Biochemist: Which surface does this minibinder cover? The target is a GNAT family acetyltransferase from Lactobacillaceae, possibly one domain of the protein.

Target: MEIKQVTGKSGAVFEDALAIRLAVFVREQGVPEALEKDNDDAIATHYVGYVAGQPVVTLRTVLTDQRLHIQRVATIQSARHHGYAATLMTHVLDQAQADDHVQSAYLGAQLTALGFYDRLGFTPHGDVFEEAGIMHRQMVKSLK

Starting binder, 68 residues: GKIDISKLKRLKELEIKRSSEPDAANVLGVFLVEDENGEKHVLVIYRFRGKLETAALPAKNFRYFLKN

The predicted pose of the binder on its target:
């Protein structure tokens, strides 16, 4: 899998990330498009994994006060169960581990994905909460 | 504010929304429920690290998604 990244909301990598997010969150999961697209796209770093030139998996990150917020983790339906999301997450976490400005990573895990993040070394923090009609739980991984 | 789950009246089962990286076996059910004061909640029952877990959230947070 080839991994590409871009900071900000322009260019082919961002367009590929957005296309995956619309397919998964909006069309498949029913998240309103107005909630899926937000102003953080302009400051986020977007990551896309490619297999045979096809974009199959994405996530974005926002770094604030030494905490890396991982968001919008999505794999297209035809590419699921091949470990691509775990590979992309591992790439991002390894990069963050090597960066002295990053102390921890966190995300709001959909409850159906708690086991996926648990296997990547995240632990739950706080209570279940709702976002866009989907139940989540915050999960955190210390990187230092 | 914790809700006493033993006093909730189950109204209907809701469709389970899934992550693209799902372990769908973790979520056992999602329900619209009513407490003893007549207030509605969305209750989820799920498993994590071998333990059964429950959570309930105010149904008003889900009003755009509770169309059926």
């Amino acid at each position: 899998m080839e991994i590409k990244q871009v900071t900000g909301k322009s260019g082919a990598v961002f367009e590929d990330a957005l296309a995956i997010r619309l397919a998964v969150f909006v069309r498949e999961q029913g998240v309103p498009e107005a909630l899926e697209k937000d102003n953080d796209d302009a400051i986020a770093t977007h990551y896309v994994g490619y297999v045979a030139g096809q974009p199959v998996v994405t996530l974005r990150t926002v770094l604030t006060d030494q905490r890396l917020h991982i968001q919008r983790v999505a794999t297209i339906q035809s590419a699921r169960h091949h470990g691509y999301a775990a590979t992309l997450m591992t790439h991002v976490l390894d990069q963050a581990q090597a960066d002295d400005h990053v102390q921890s990573a966190y995300l709001g895990a959909q409850l159906t994905a708690l086991g996926f993040y648990d296997r990547l070394g995240f632990t739950p923090h706080g209570d279940v909460f709702e976002e866009a009609g989907i139940m989540h739980r915050q999960m955190v991984k210390s990187l230092k | 504010g914790k809700i006493d789950i033993s006093k909730l009246k189950r109204l209907k089962e809701l469709e389970i929304k899934r992550s693209s990286e799902p372990d769908a076996a973790n979520v056992l059910g999602v329900f619209l429920v009513e407490d003893e004061n007549g207030e509605k909640h969305v209750l989820v029952i799920y498993r994590f690290r071998g333990k059964l877990e429950t959570a309930a959230l105010p149904a008003k947070n889900f009003r755009y998604f509770l169309k059926n």

Structural biologist: A binder loop lies near the target's Gln29, Thr75, Arg80 and Thr112. Binder strands cover the target's Leu111, Leu114, Val128 and Met135, and a helix reaches its Glu130 and Gly133. All structures and outcomes here are computed, with no experimental check.

Biochemist: What does F48K do to the starting design?

Structural biologist: The modelled interface deteriorates sharply. The binder's Phe48, on a strand, rests against the target's Leu114, Asp118 and Pro124, and with lysine no reliable pose emerges. A flexible, charged chain probably cannot replace a flat ring on this partly hydrophobic patch.

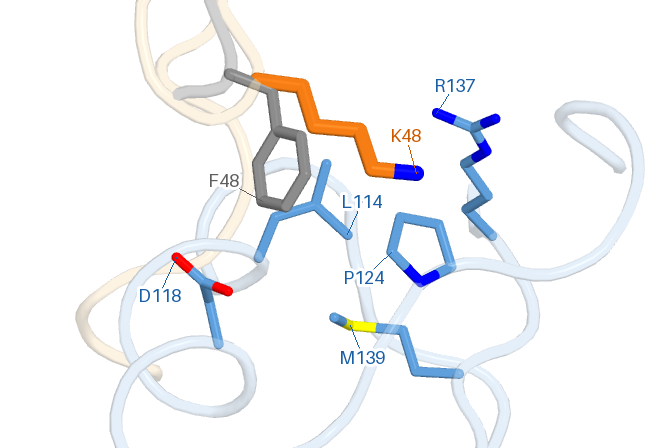
F48K, overlaid on the earlier pose near the target's Leu114, Asp118 and Pro124, with the old side chain gray, the new one orange and target residues blue. In every panel, a dashed line is a polar contact in that particular model; the text counts only contacts that most of the models share.

Biochemist: And P22F, in the loop?

Structural biologist: It is expected to enhance affinity, and becomes the running best. Proline only grazes the target's Thr112, whereas phenylalanine packs against its Ala113 and Phe116. That added nonpolar contact may outweigh the backbone hydrogen bonds lost from the binder's Arg18 and Ser19.

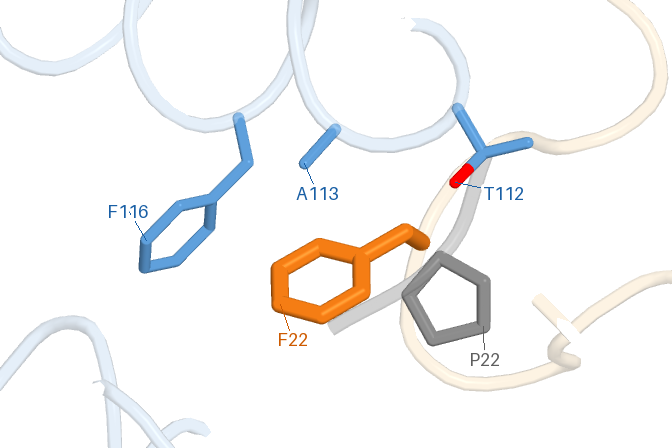
P22F beside the target's Thr112, Ala113 and Phe116.

Biochemist: How does L57Y fare on that background?

Structural biologist: The modelled interface deteriorates. The binder's Leu57, on a strand, touches the target's Val128, Phe129, Glu130 and Met135. Tyrosine keeps Val128 and reaches Asp127 but leaves the rest, suggesting that the longer ring fits leucine's space poorly.

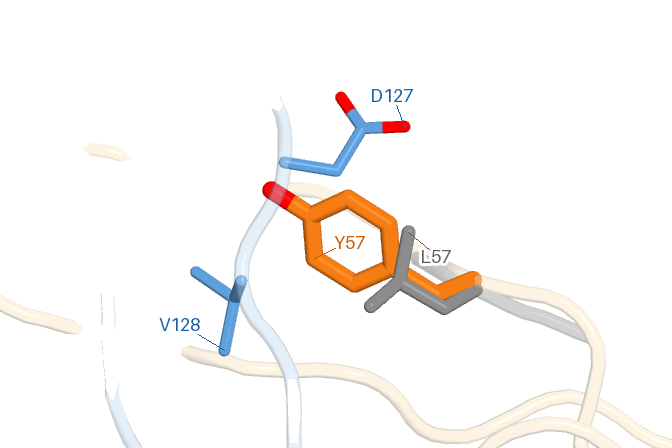
L57Y near the target's Asp127 and Val128, with the old binder overlaid on the new pose.

Biochemist: What about V44L/R49N?

Structural biologist: A large drop in affinity is predicted. The binder's Val44 packs against the target's Leu111 and Met135, and its Arg49 forms a salt bridge with the target's Asp118. The mutant has no dependable pose. Crowding by leucine or loss of the charge pair could be responsible.

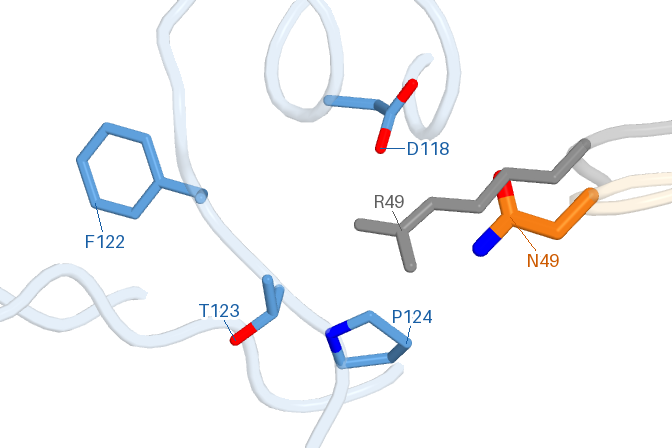
R49N near the target's Asp118, Phe122, Thr123 and Pro124.

Biochemist: What happens with Y46M/N68D?

Structural biologist: The modelled interface deteriorates badly. The binder's Tyr46 spans the target's Leu111, Leu114 and Val128 and hydrogen bonds to its Arg137. Methionine retains only Leu111, though the binder's Glu53 gains a salt bridge to Arg137. Position 68 makes no steady contact either way, so losing the tyrosine is the likelier cause.

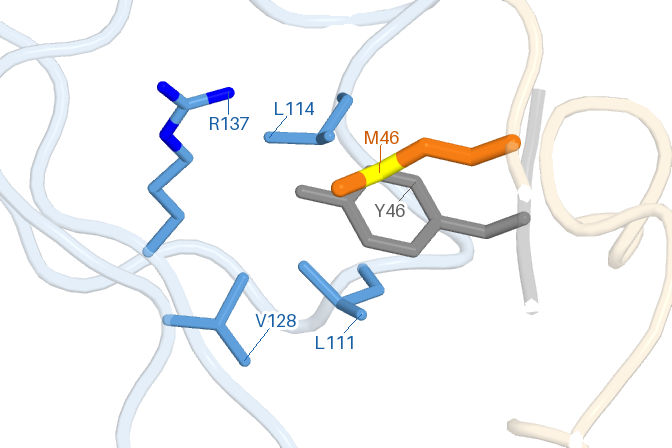
Y46M with the target's Leu111, Leu114, Val128 and Arg137.

Biochemist: And S20Y/L57A?

Structural biologist: That pair should reduce predicted affinity greatly. The binder's Ser20 has a backbone hydrogen bond to the target's His81, while tyrosine merely brushes its Glu28, Gln29 and Arg80. Alanine at 57 hardly reaches the target's Val128, which the binder's Tyr46 also leaves. Either edit could be costly.

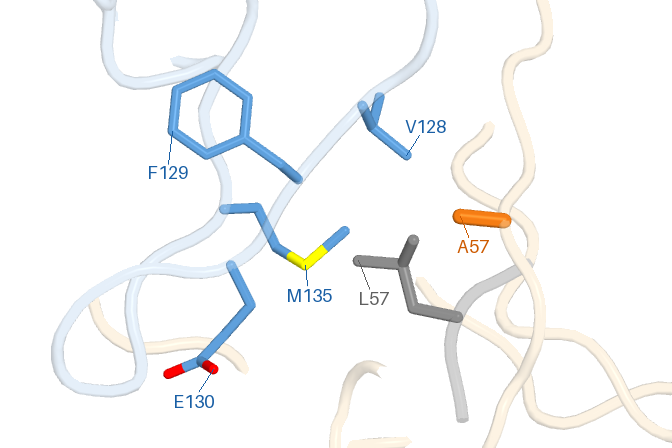
L57A facing the target's Val128, Phe129, Glu130 and Met135.

Biochemist: What comes of R18W/H41Y?

Structural biologist: The modelled interface improves, making this the running best, with Phe22 retained. The binder's Arg18 has no steady contact by now, but tryptophan lies against the target's Leu111, Thr112, Ile134 and Met135. A broad ring suits that largely hydrophobic surface. Position 41 stays off the target, so tryptophan is the plausible contributor, though it is not tested alone.

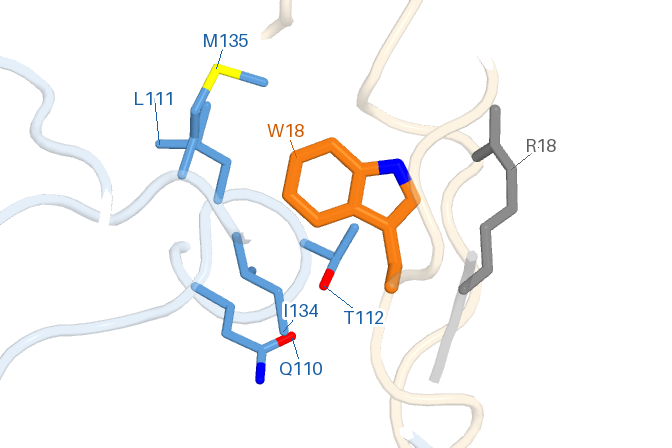
R18W among the target's Leu111, Thr112, Ile134 and Met135, with the old binder overlaid on the new pose.

Biochemist: Where does F22A/V27Q land?

Structural biologist: Expected affinity is essentially unchanged, so the running best stays. Alanine keeps the target's Thr112 but gives up Ala113 and Phe116, and glutamine loses valine's faint contacts. The loop trades hydrogen bonds, with the binder's Trp18 and Ser19 gaining backbone bonds to the target's Gln29 and Thr112, respectively. That may compensate for the missing ring.

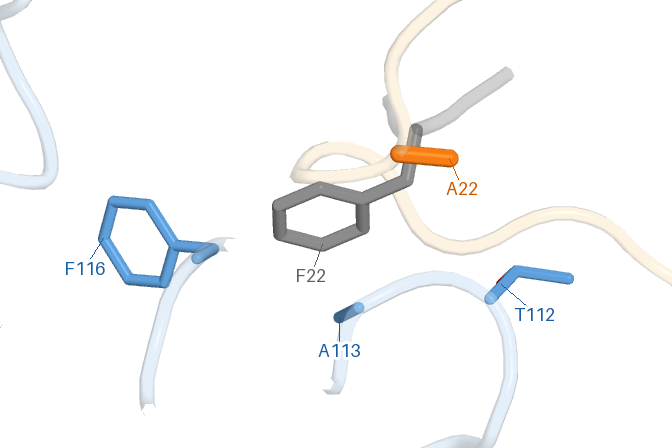
F22A beside the target's Thr112, Ala113 and Phe116.

Biochemist: How about E21I/V44I?

Structural biologist: Here the modelled interface deteriorates severely. The binder's Glu21 hydrogen bonds to the side chain and backbone of the target's Thr75 and packs against its Arg80. Isoleucine cannot make those bonds and sits against the target's Val73, Ala74 and Ala85 instead. The binder's Ile44 keeps valine's partners, so the visible loss is in the loop.

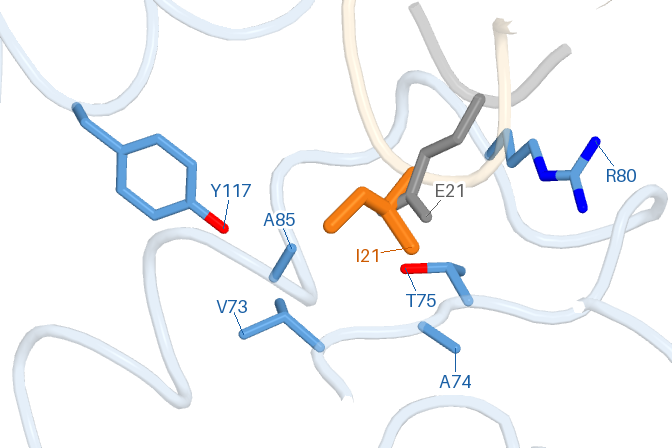
E21I near the target's Val73, Ala74, Thr75, Arg80 and Ala85.

Biochemist: And W18L/E21R?

Structural biologist: It is expected to reduce affinity substantially. The binder adopts a different pose, with leucine scarcely touching the target's Glu131 and Ala132 and tryptophan's packing gone. Arginine leaves the target's Thr75 and pairs with its Glu36, but comes close to the like charge of its Arg72. Both original anchors go together, so I cannot divide the blame.

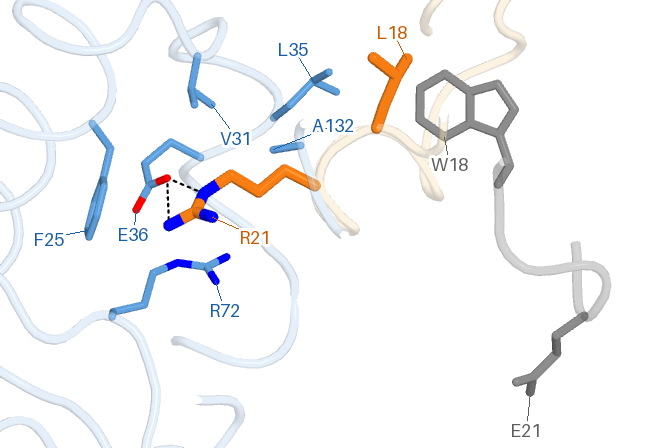
E21R and W18L with the target's Phe25, Glu36, Arg72 and Ala132, the old binder overlaid on the new pose.

Biochemist: What does E21I do alone?

Structural biologist: The modelled interface deteriorates. Isoleucine touches the target's Val24 and Ala74, which apparently cannot repay the lost bonds to Thr75. The decline is smaller than with E21I/V44I, hinting that V44I adds a cost there that its contacts do not explain.

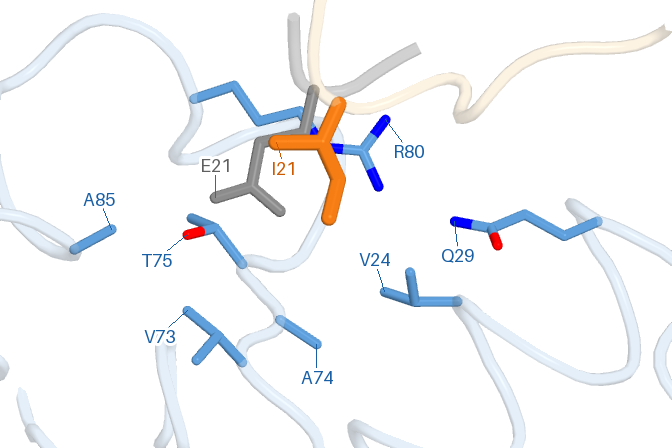
E21I near the target's Val24, Ala74, Thr75 and Arg80.

Biochemist: What about Y64N/F65Q, in the helix?

Structural biologist: This mutant is expected to enhance affinity and takes over as the running best. Asparagine gives up tyrosine's packing on the target's Gly133, while glutamine skims Ala132 and Gly133, where phenylalanine has no steady contact by this stage. The binder's Ile16 also gains the target's Met135. These modest shifts do not clearly explain the gain or single out either edit.

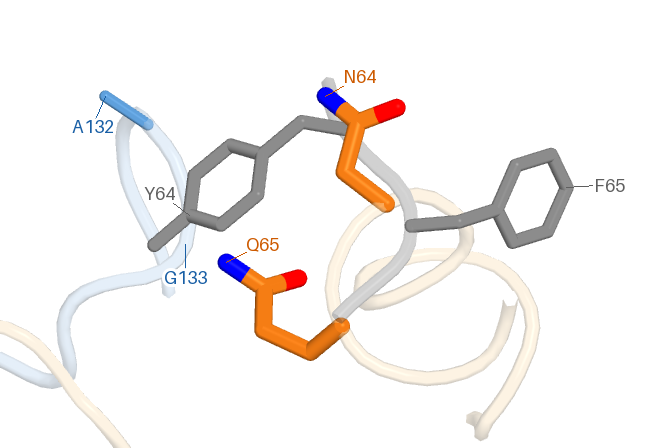
F65Q and Y64N beside the target's Ala132 and Gly133.

Biochemist: And F62V, in the same helix?

Structural biologist: Predicted affinity falls. The binder's Phe62 covers the target's Glu130, Gly133 and Met135, and valine keeps only Glu130. The binder's Asn61 loses Glu130, while its Gln65 gains a hydrogen bond to the target's Gly133 backbone. These shifts alone do not establish the cause.

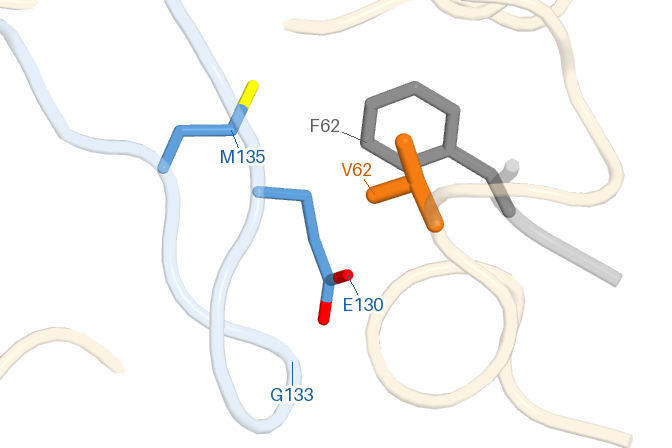
F62V with the target's Glu130, Gly133 and Met135.

Biochemist: How does E21D/Y46Q turn out?

Structural biologist: The modelled interface deteriorates drastically, and no trustworthy pose remains. Aspartate keeps the charge but may be too short to bond with the target's Thr75. Glutamine removes the ring covering the target's Leu111, Leu114 and Val128. Either change might suffice.

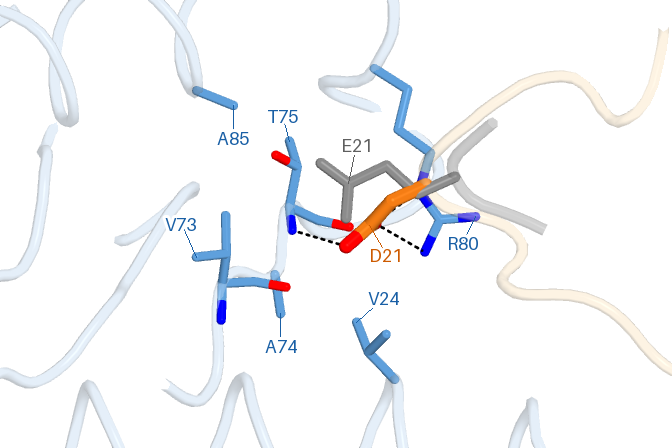
E21D near the target's Ala74, Thr75 and Arg80.

Biochemist: And E21F?

Structural biologist: It is expected to reduce affinity. Phenylalanine still packs against the target's Arg80 but offers no hydrogen bonds to Thr75. As with isoleucine, nonpolar bulk seems a poor substitute for a well-placed carboxylate.

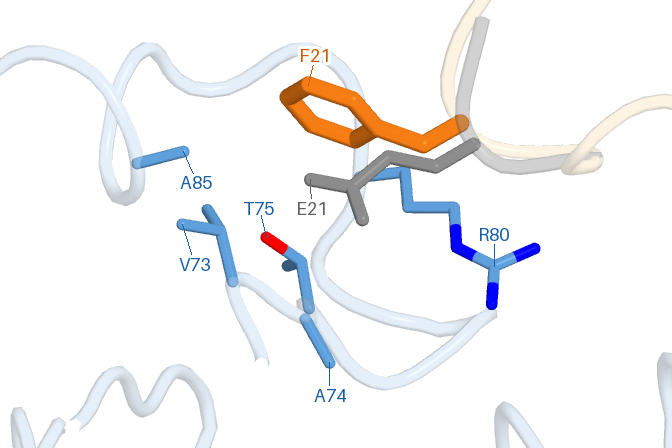
E21F near the target's Ala74, Thr75 and Arg80.

Biochemist: What is the result for D23E/N61F?

Structural biologist: A marked deterioration of the modelled interface. Binder position 23 still just brushes the target's Thr112, and position 61 still packs against its Glu130. The binder's Ile16 and Val30 both lose the target's Met135, which may matter, but the edited residues' own contacts give no explanation.

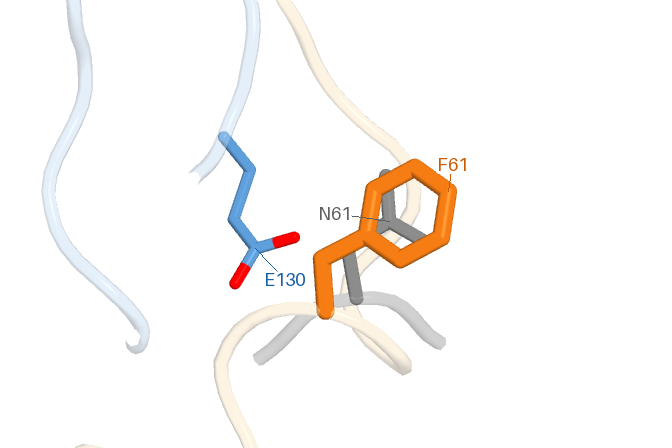
N61F beside the target's Glu130.

Biochemist: What does F62K do?

Structural biologist: The modelled interface holds about level, and the running best stands. Lysine makes no steady contact, the binder's Val44 loses the target's Met135, and its Asn61 loses the target's Glu130. So Phe62's packing appears dispensable, and the contacts do not show why valine fares worse than lysine.

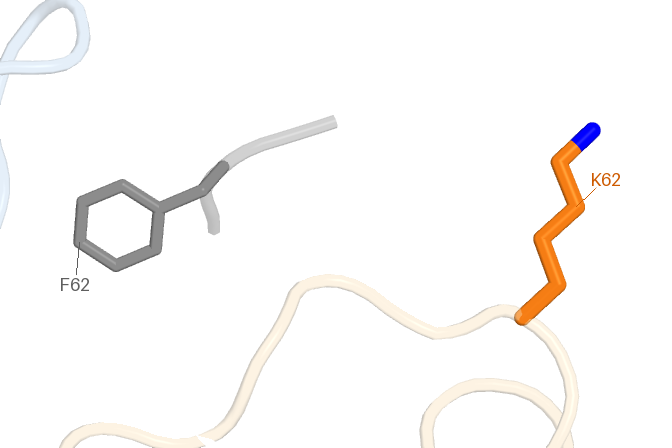
F62K, with the old binder overlaid on the new pose and no target residue close enough to draw.

Biochemist: And N26E/L57E?

Structural biologist: Expected affinity drops steeply. Glutamate at binder position 26 loses asparagine's hydrogen bond to the target's Leu111 backbone. At 57, glutamate keeps only the target's Met135, which the binder's Ile16 and Val30 leave. A charge probably suits leucine's mostly nonpolar site poorly, especially near the target's Glu130, but the edits are not separated.

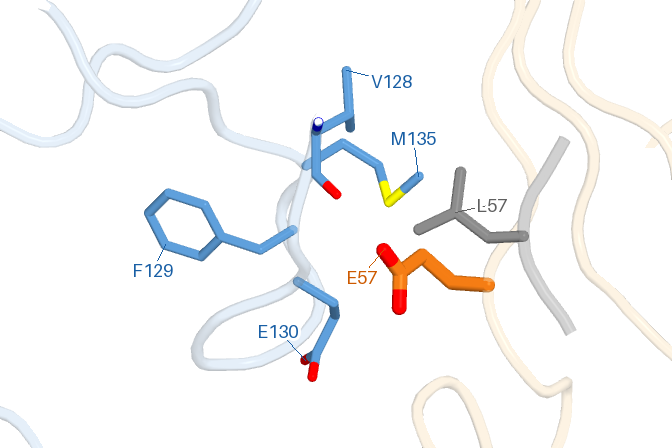
L57E facing the target's Val128, Phe129, Glu130 and Met135.

Biochemist: How does V27A/F48W compare?

Structural biologist: The modelled interface deteriorates considerably. Tryptophan keeps phenylalanine's partners and adds the target's Met139, while alanine retains a faint touch on its Thr112. However, the binder's Ile16, Trp18 and Asn26 lose contacts with the target's Met135, Ile134 and Leu111, respectively. The larger ring may shift the binder, though V27A could contribute.

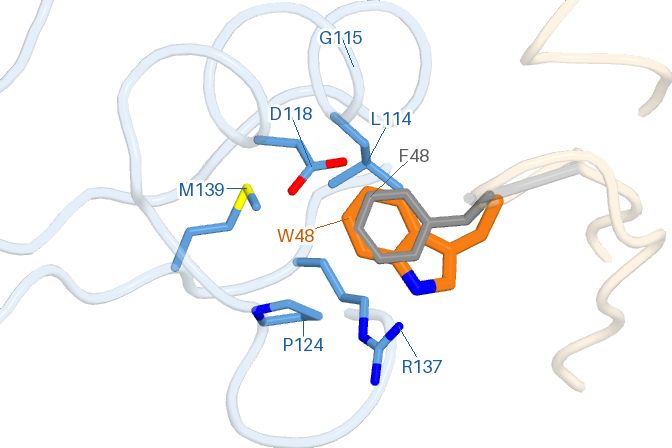
F48W with the target's Leu114, Asp118, Pro124 and Met139.

Biochemist: Which design is best overall?

Structural biologist: The one carrying R18W/P22F/H41Y/Y64N/F65Q. Its modelled interface is confidently placed and greatly improved over the start.

Final binder: GKIDISKLKRLKELEIKWSSEFDAANVLGVFLVEDENGEKYVLVIYRFRGKLETAALPAKNFRNQLKN

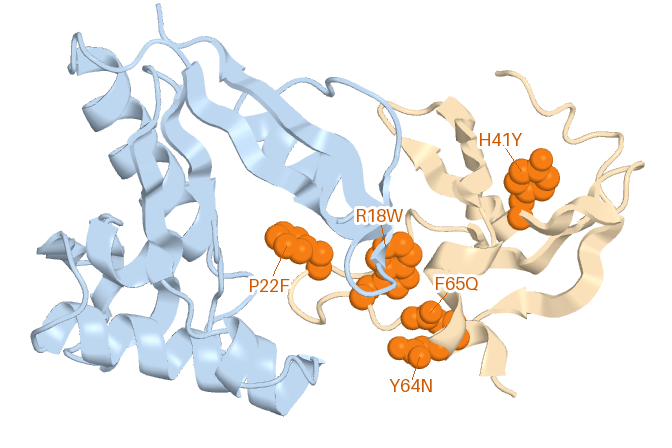
The final complex, with the target pale blue, the binder pale orange and side chains that differ from the start as orange spheres.

Biochemist: So what does this target want from a binder?

Structural biologist: In the binder's loop, the predictions favor glutamate at 21, hydrogen bonding to the target's Thr75, and tryptophan at 18, covering its Leu111, Ile134 and Met135. Phenylalanine at 22 beats proline, although alanine is tolerated alongside V27Q.

On and beside the strands, they favor keeping Val44, Tyr46, Phe48 and Leu57 over the hydrophobic surface formed by the target's Leu111, Leu114, Pro124, Val128 and Met135, with Arg49 paired to the target's Asp118. The evidence is most direct for Phe48 and Leu57, since the others change only in pairs. In the helix, the polar combination of Asn64 and Gln65 is preferred, and position 62 accepts phenylalanine or lysine better than valine.

The predictions argue against replacing Glu21, putting charges into the hydrophobic strand contacts, or enlarging side chains that already fit there. New bulk looks most useful where a loop residue leaves nonpolar target surface uncovered.